A binder for this site on the SnoaL-like domain-containing protein faced a mixed chemical problem. The surface combined helix, strand and loop, with nonpolar side chains lying among charged groups and exposed backbone. Covering the nonpolar parts is generally favorable, but any polar group that loses its water in the process needs a new partner.

Target sequence: MASALPKPIAAYVEANAQLDVDGMLKPFAADAVLSDNGKRHEGHAELRTLFEDEVIAVKAIFTPDAVRHEDGQVVVEGPAHGDFKGSPIRFTYRFTLENDAIKALEITL

Starting minibinder, 79 residues: GEVEFIFWYRYDDAEGSYSIRPAAYRDGDTLNLIPNPFEDEDEATEEEIREEAEEILEEIAEELGSDDPPIINFFPLLQ

Backbone model:
């Protein structure tokens, strides 16, 4: 209950585990914004490029181990493992959901 | 009905063994996190960690009310 990932986040996590870029994109709204440590990506075309370069290319898999709701956001924490310098790295994902879709995602350390 | 799990695991070069990672189970369209489903044990081989996961997750499935063997989606992690 307190450990449940809502539908669009669950879909993202499951698709990421399978390195499925189409599945990772599907939960995002068409105009969604992703901020990766301050770098902004907007819309599915930019998100696809980000996922291909930073997820698929290095086989990065986020393994959530904590979830909380804070200030209208769903905050999910856990390590990401992959073929990148410093792996594993623990990230904080702050999801803003709208109409059962990810409207915004902020990724920080 | 059948309970569906995700189980992530990785080989730890520093330990020389496989380590246990968090799991999750599907509940309709959501995932319920199981942050540490196992005791702190060092599993020496991939087969051993998979067998341990099957044993523990089957017990969790029974606690969730399932009479069926669970579906376990295994995801090995880099590093």
């Amino acid at each position: 209950m307190a450990s449940a990932l809502p539908k669009p986040i669950a879909a993202y996590v499951e698709a990421n585990a399978q390195l499925d870029v189409d599945g990772m994109l599907k939960p995002f709204a068409a105009d969604a914004v992703l901020s990766d440590n301050g770098k902004r990506h907007e819309g599915h075309a930019e998100l696809r490029t980000l996922f291909e370069d930073e997820v698929i290319a290095v086989k990065a898999i986020f393994t959530p181990d904590a979830v909380r709701h804070e200030d209208g956001q769903v905050v999910v924490e856990g390590p990401a493992h992959g073929d990148f310098k410093g792996s594993p790295i623990r990230f904080t994902y702050r999801f803003t959901l709208e109409n059962d879709a990810i409207k915004a995602l902020e990724i920080t350390l | 009905g059948e309970v569906e799990f995700i189980f992530w695991y990785r080989y730890d070069d520093a330990e020389g063994s496989y380590s246990i990672r968090p799991a999750a189970y599907r509940d309709g369209d959501t995932l319920n996190l199981i942050p540490n489903p196992f005791e702190d044990e060092d599993e020496a081989t991939e087969e051993e960690i998979r067998e341990e996961a099957e044993e523990i997750l089957e017990e969790i499935a029974e606690e969730l009310g399932s009479d069926d063997p669970p579906i376990i989606n295994f995801f090995p992690l880099l590093q």

All structures described here, and every gain, loss or lack of change, were computed rather than measured.

In the starting model, the binder's third strand made backbone hydrogen bonds to the target's N-terminal loop through Leu31 and Leu33. The binder's Trp8 and Phe75 lay against a target helix, and its Arg26 formed a salt bridge with target Glu14. The binder's tail, Leu77 to Gln79, met the loop around target His81. Each mutant was made from and compared with the baseline, meaning the best design up to that point.

## Mutant 1: T30Y and L78H

Combining T30Y with L78H gave a mutant that ranked far worse than the starting baseline. The binder's Thr30 had rested on target Leu5, while its Leu78 lay against target Lys59, Gly82 and Asp83 and made a backbone hydrogen bond to target His81. The mutant could not be placed reliably, so its contacts were unknown. Either tyrosine's bulk or histidine's polarity could have been responsible.

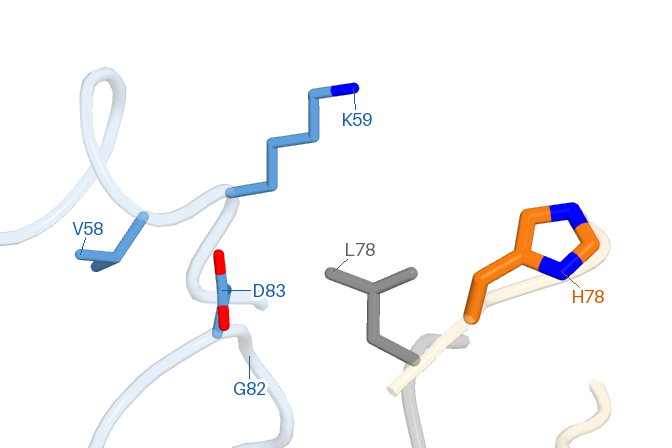
L78H, laid onto the earlier design's pose, with the old side chain in gray, the new one in orange and target Val58, Lys59, Gly82 and Asp83 in blue. Only one of the repeated predictions is pictured each time, with dashes for its possible hydrogen bonds; the discussion ignores those that don't recur across predictions.

## Mutant 2: D29G and L33I

D29G and L33I together were expected to reduce affinity sharply. Binder Asp29 had touched target Lys7, and binder Leu33 had nestled between target Leu5 and the stretch from Pro64 to Val67. No dependable complex emerged. Isoleucine branches closer to the backbone than leucine and may have fitted poorly, though glycine could also have loosened the binder's loop.

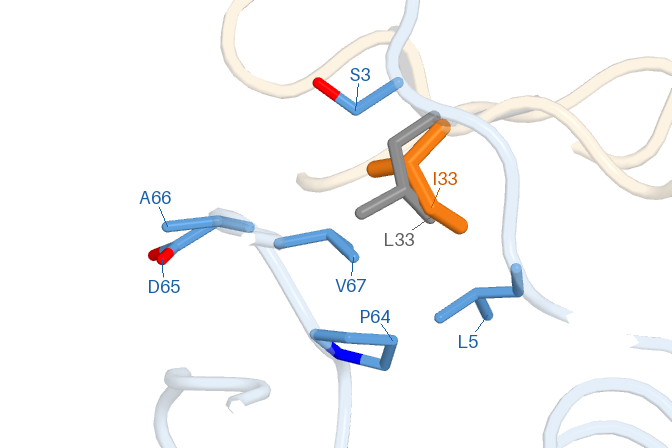
L33I beside target Ser3, Leu5 and Pro64 to Val67.

## Mutant 3: R10S and P35R

With R10S and P35R, the design ranked far worse. The binder's Arg10 had only grazed target His81, whereas its Pro35 sat on target Asp65. An arginine near aspartate might suggest a salt bridge, but the model gave no trustworthy arrangement to support one. Losing proline's rigidity, or weakening the first strand with serine, may have mattered more.

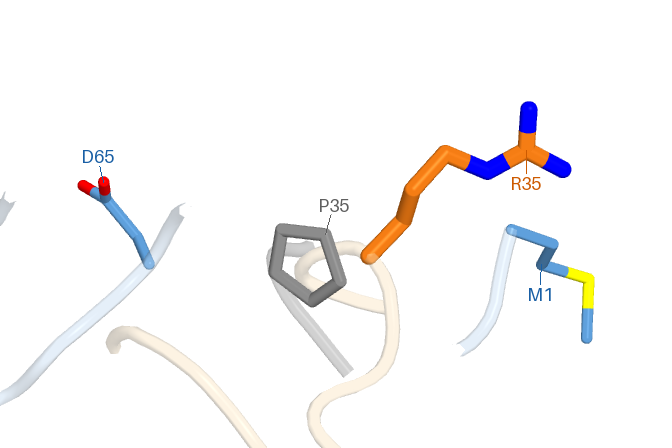
P35R with target Met1 and Asp65.

## Mutant 4: F75T

The single edit F75T ranked worse than the baseline. From the binder's fourth strand, Phe75 had covered target Ala17 and Gln18. Threonine suits a strand but has much less reach and nonpolar surface, so it probably left that part of the helix uncovered. The mutant's position on the target was too uncertain to confirm this.

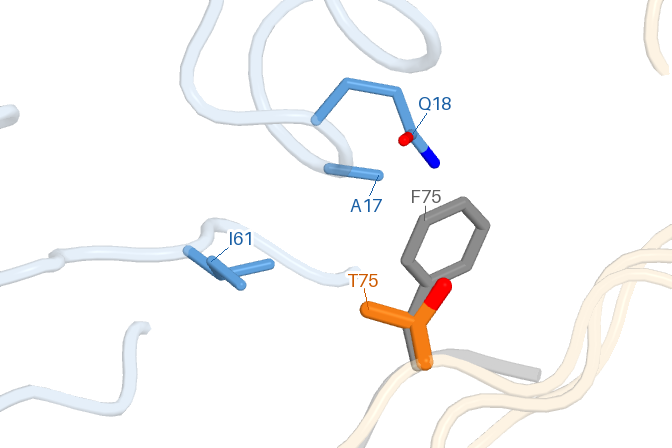
F75T near target Ala17, Gln18 and Ile61.

## Mutant 5: L31I

L31I was predicted to reduce affinity greatly. Binder Leu31 had done two jobs, pairing its backbone with that of target Leu5 and fitting its side chain among target Leu5, Ala10, Val13 and Glu14. With isoleucine, no convincing binding mode was found. Because the two residues have the same size and similar hydrophobicity, the result pointed to shape: moving a branch toward the backbone probably spoiled the fit.

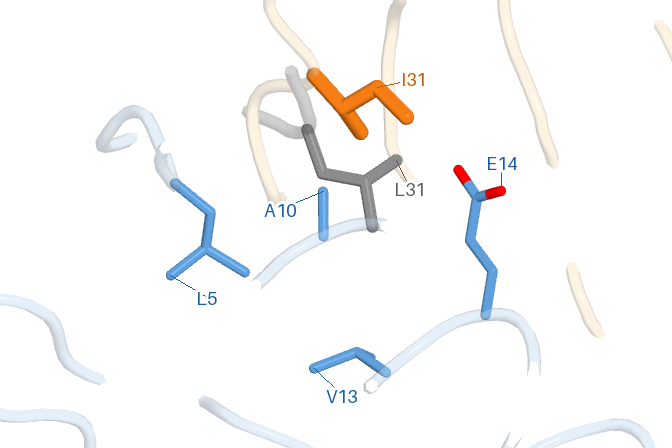
L31I among target Leu5, Ala10, Val13 and Glu14.

## Mutant 6: W8S

The W8S mutant ranked far worse, leaving the starting design as the baseline. On the binder's first strand, Trp8 had spanned the gap from target Val13 in the helix to target Thr63 and Pro64 in a loop. Small, polar serine presumably could not fill that space, and the prediction no longer settled on a clear complex.

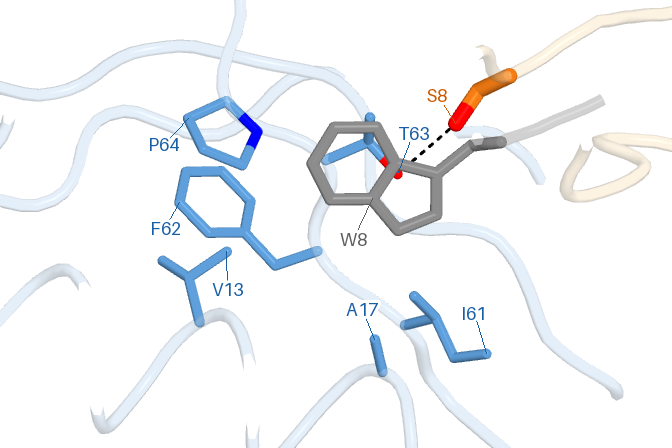
W8S facing target Val13, Ala17 and Ile61 to Pro64.

## Mutant 7: G16D and Q79N

With G16D and Q79N, the design ranked far better, and both edits entered the baseline. Binder position 16, on the second strand, had no persistent target contact as either glycine or aspartate. At the binder's tip, Gln79 had used its backbone to hydrogen bond with target His81, whereas Asn79 bonded to the backbone of target Gly82. The shorter amide may have suited that loop, and replacing glycine may have steadied the binder, but neither edit was tested alone.

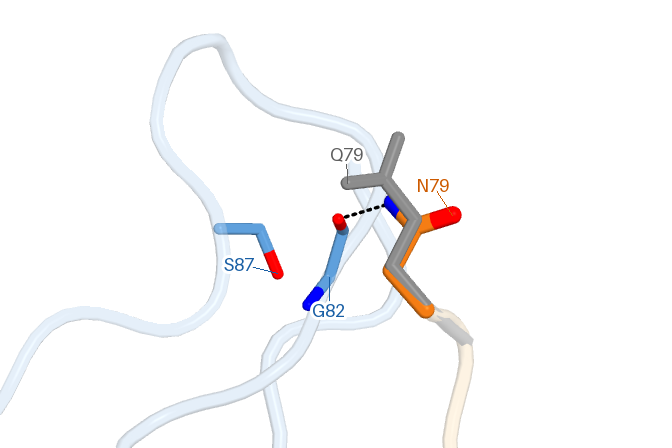
Q79N beside target Gly82 and Ser87.

## Mutant 8: L57A

L57A was expected to enhance affinity and was carried forward. Neither leucine nor alanine at this position in the binder's helix kept contact with the target. Elsewhere, binder Pro22 picked up target Asp65 and binder Leu31 picked up target Val13, both contacts also seen in the starting model, while binder Ile6 lost target Glu14. A small adjustment of the fold was possible, but the contacts did not clearly explain the gain.

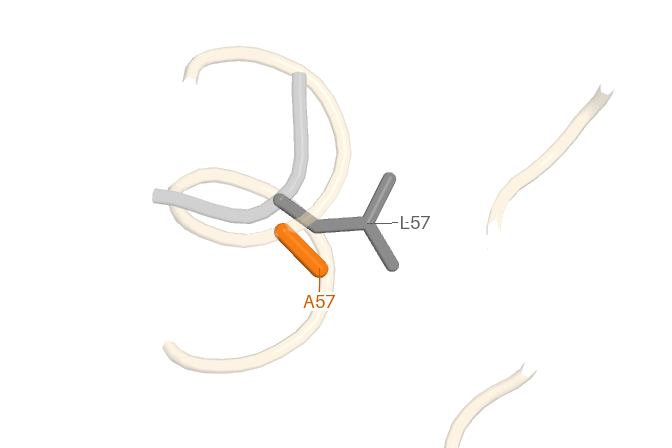
L57A, with no target residue close enough to be drawn.

## Mutant 9: W8T

W8T ranked far worse than the updated baseline. The binder's indole ring had still been lying on target Val13, Thr63 and Pro64, and without it the binder had no reliable placement. Threonine favors strands more than serine does, yet both fared badly, suggesting that the missing ingredient was tryptophan's broad surface.

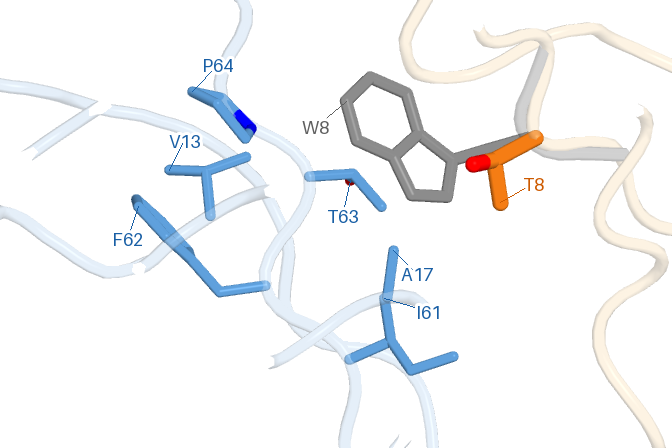
W8T opposite target Val13, Ala17 and Ile61 to Pro64.

## Mutant 10: R26L and L78H

A large reduction in affinity was predicted for R26L with L78H. The salt bridge from binder Arg26 to target Glu14 vanished, and leucine hardly reached the glutamate. Binder His78 kept contact with target Lys59 and paired backbones with target Gly82, but lacked leucine's packing on target Gly82 and Asp83. Binder positions 78 and 79 both lost backbone hydrogen bonds that they made to target His81 in this baseline.

The binder's Glu4 also ended up near target Glu14, a likely source of repulsion. A new salt bridge from binder Asp29 to target Lys7 and a contact from binder Trp8 to target Ala17 evidently did not compensate. The cost could not be divided between the two edits.

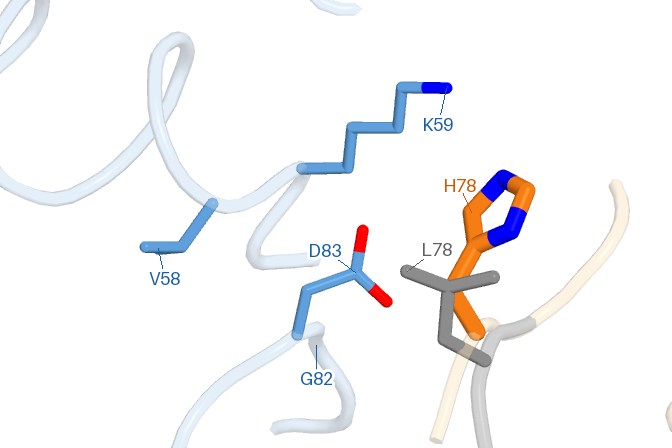
L78H with target Val58, Lys59, Gly82 and Asp83.

## Mutant 11: L77A

After the edit L77A, the design ranked far worse. Binder Leu77 had lain against target Ile61, Thr63 and His81, all of which offer some nonpolar surface. The model could not locate the mutant with confidence. Alanine's methyl group was probably too short to hold the tail against that patch.

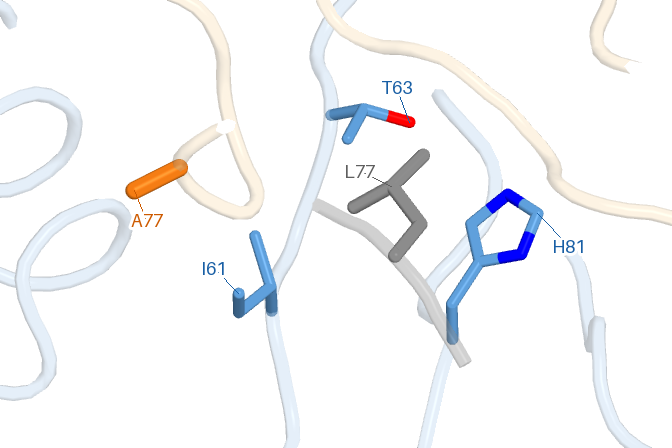
L77A, overlaid on the earlier design's pose, with target Ile61, Thr63 and His81.

## Mutant 12: W8R and L77V

Pairing W8R with L77V was expected to reduce affinity severely. The binder's Trp8 and Leu77 had covered adjoining patches that met at target Thr63, and no credible complex remained after the edits. Arginine would bring charge to a largely nonpolar spot, while valine would shorten the tail's reach. Both positions had been sensitive on their own, so either edit could have contributed.

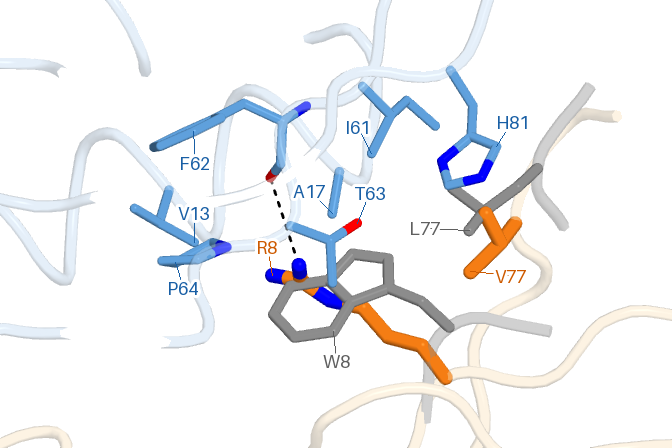
W8R and L77V near target Val13, Ala17, Ile61 to Pro64 and His81.

## Mutant 13: L31H and F75I

The mutant carrying L31H and F75I ranked far worse. Both edits removed binder side chains from the target helix, Leu31 at target Ala10, Val13 and Glu14, and Phe75 at target Ala17 and Gln18. The new contacts could not be established. Histidine plausibly brought unsuitable shape and polarity, and isoleucine lacked phenylalanine's flat face.

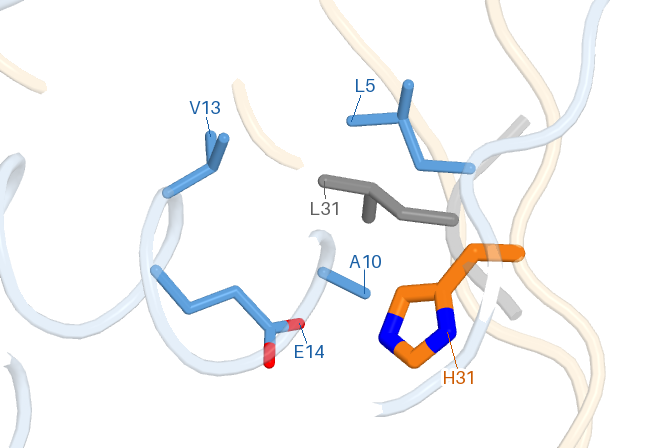
L31H, set onto the earlier design's pose, among target Leu5, Ala10, Val13 and Glu14.

## Mutant 14: P22A

P22A ranked better and joined the baseline. On the binder's second strand, proline had touched target Thr63 and Asp65, while alanine touched only Thr63. Binder Ile6 regained target Glu14, binder Trp8 traded target Pro64 for Ala17, and binder Pro35 left target Asp65. The backbone of binder Leu78 switched its hydrogen bond from target His81 to the backbone of target Gly82.

Proline lacks an amide hydrogen and often distorts strands, so alanine may have let the sheet settle more comfortably on the target. The edited residue itself touched less, yet the whole design improved.

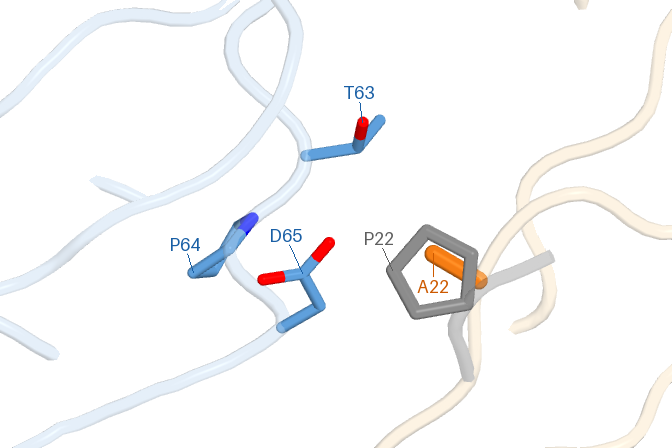
P22A next to target Thr63, Pro64 and Asp65.

## Mutant 15: L31I

Repeated on the new baseline, L31I again ranked far worse. Binder Leu31 had retained its backbone bond to target Leu5 and its seat against the target helix, and isoleucine once more left the complex ill defined. The same result in two backgrounds strengthened the inference that leucine's shape mattered.

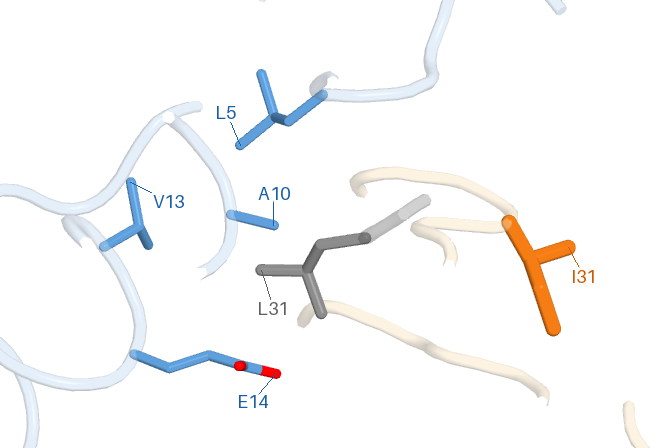
L31I, superimposed on the earlier design's pose, with target Leu5, Ala10, Val13 and Glu14.

## Mutant 16: T30W

For T30W, the prediction was a steep reduction in affinity. Binder Thr30 had only brushed target Ala4, Leu5, Pro6 and Ala10, so lost packing seemed an unlikely explanation. Tryptophan may instead have crowded the target's N-terminal loop or disturbed the binder strand that paired with it, although no firm model was available to show this.

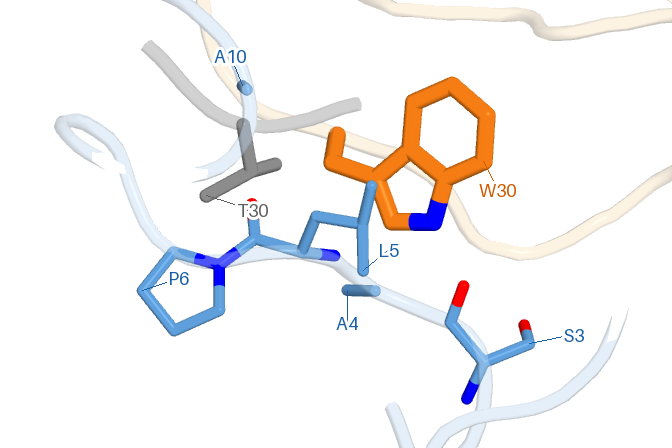
T30W, laid onto the earlier design's pose, beside target Ser3 to Pro6 and Ala10.

## Mutant 17: L33K and L78F

Together, L33K and L78F ranked far worse than the baseline. Binder Leu33 had paired backbones with target Ser3 while contacting target Leu5 and Pro64 to Val67, and binder Leu78 had rested on target Lys59 and Gly82. The mutant's binding mode was unresolved. Despite the nearby target Asp65, lysine probably suited the mostly nonpolar patch poorly, and phenylalanine may have added a cost of its own.

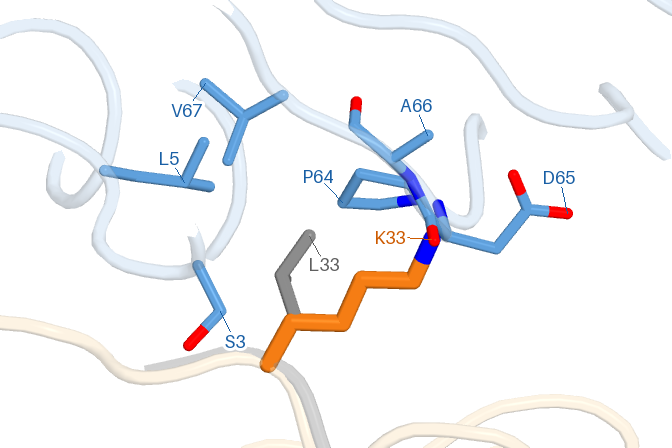
L33K, overlaid on the earlier design's pose, with target Ser3, Leu5 and Pro64 to Val67.

## Mutant 18: D29Y and L31W

D29Y with L31W was expected to reduce affinity by a wide margin. Tyrosine removed the binder's negative charge beside target Lys7, and tryptophan put a much larger group where binder Leu31 had fitted between target Leu5 and the helix. No secure placement resulted. Overfilling was a reasonable guess, given the sensitivity to isoleucine, but the two effects were not separated.

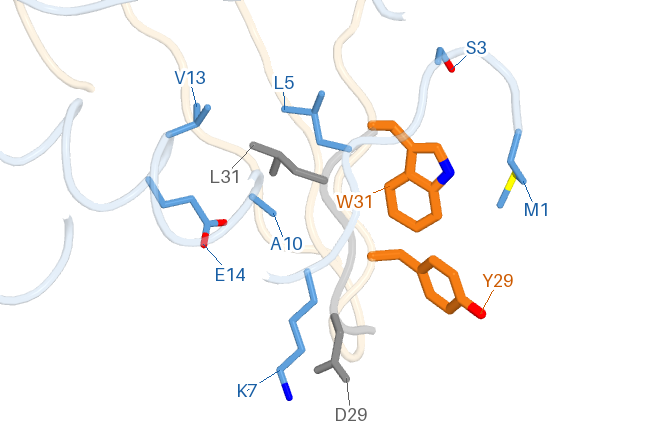
L31W and D29Y, set onto the earlier design's pose, near target Leu5, Lys7, Ala10, Val13 and Glu14.

## Mutant 19: L33A and L78Y

The combination of L33A and L78Y ranked far worse, and the baseline stood. Alanine removed most of the binder side chain that had reached target Leu5 and Val67, while tyrosine introduced a ring where leucine had met target Lys59 and Gly82. Without a dependable complex, a cavity at one position and crowding at the other both remained possible.

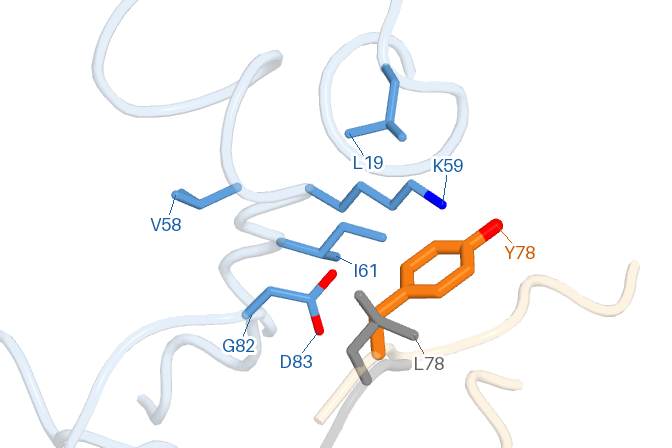
L78Y with target Leu19, Val58, Lys59, Ile61, Gly82 and Asp83.

## The design and the site

The best design overall was mutant 14, which carried G16D, P22A, L57A and Q79N and ranked far better than the start.

Its sequence: GEVEFIFWYRYDDAEDSYSIRAAAYRDGDTLNLIPNPFEDEDEATEEEIREEAEEIAEEIAEELGSDDPPIINFFPLLN

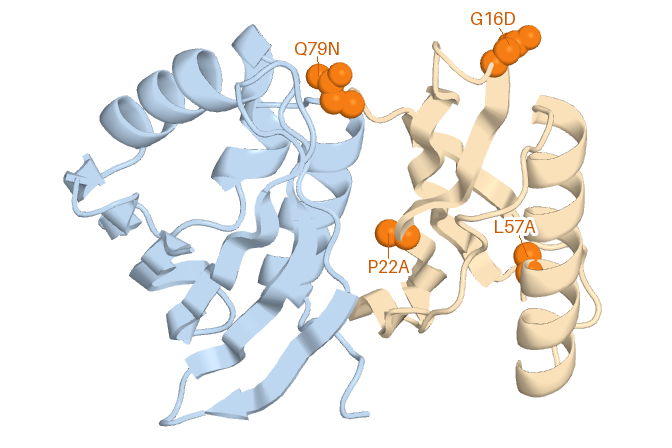
The whole final complex, with the target in pale blue, the binder in pale orange and the side chains that differ from the start as orange spheres.

Its interface was predicted with confidence and rested on large nonpolar side chains. The predictions favored tryptophan at binder position 8, over target Val13, Ala17 and Thr63; leucine at 31, between target Leu5 and the helix; and leucine at 77, against target Ile61, Thr63 and His81. Single edits at each were very costly. Phenylalanine at binder position 75, over target Ala17 and Gln18, was preferred to threonine by a smaller margin.

The predictions also favored keeping the binder's Leu33, Leu78, Arg26 opposite target Glu14, and Asp29 beside target Lys7, although these were changed only in double mutants. Hydrogen bonds to the target's backbone secured both ends of the modelled interface, from binder Leu31 and Leu33 to target Leu5 and Ser3, and from binder Leu78 and Asn79 to target Gly82.

The computed rankings argued against shrinking the nonpolar anchors, making them polar or charged, treating isoleucine as equivalent to binder Leu31, or placing a large ring at binder position 30. They favored preserving that closely fitted core while adjusting the binder's tip and the scaffold around it, including alanine in place of proline in the second strand.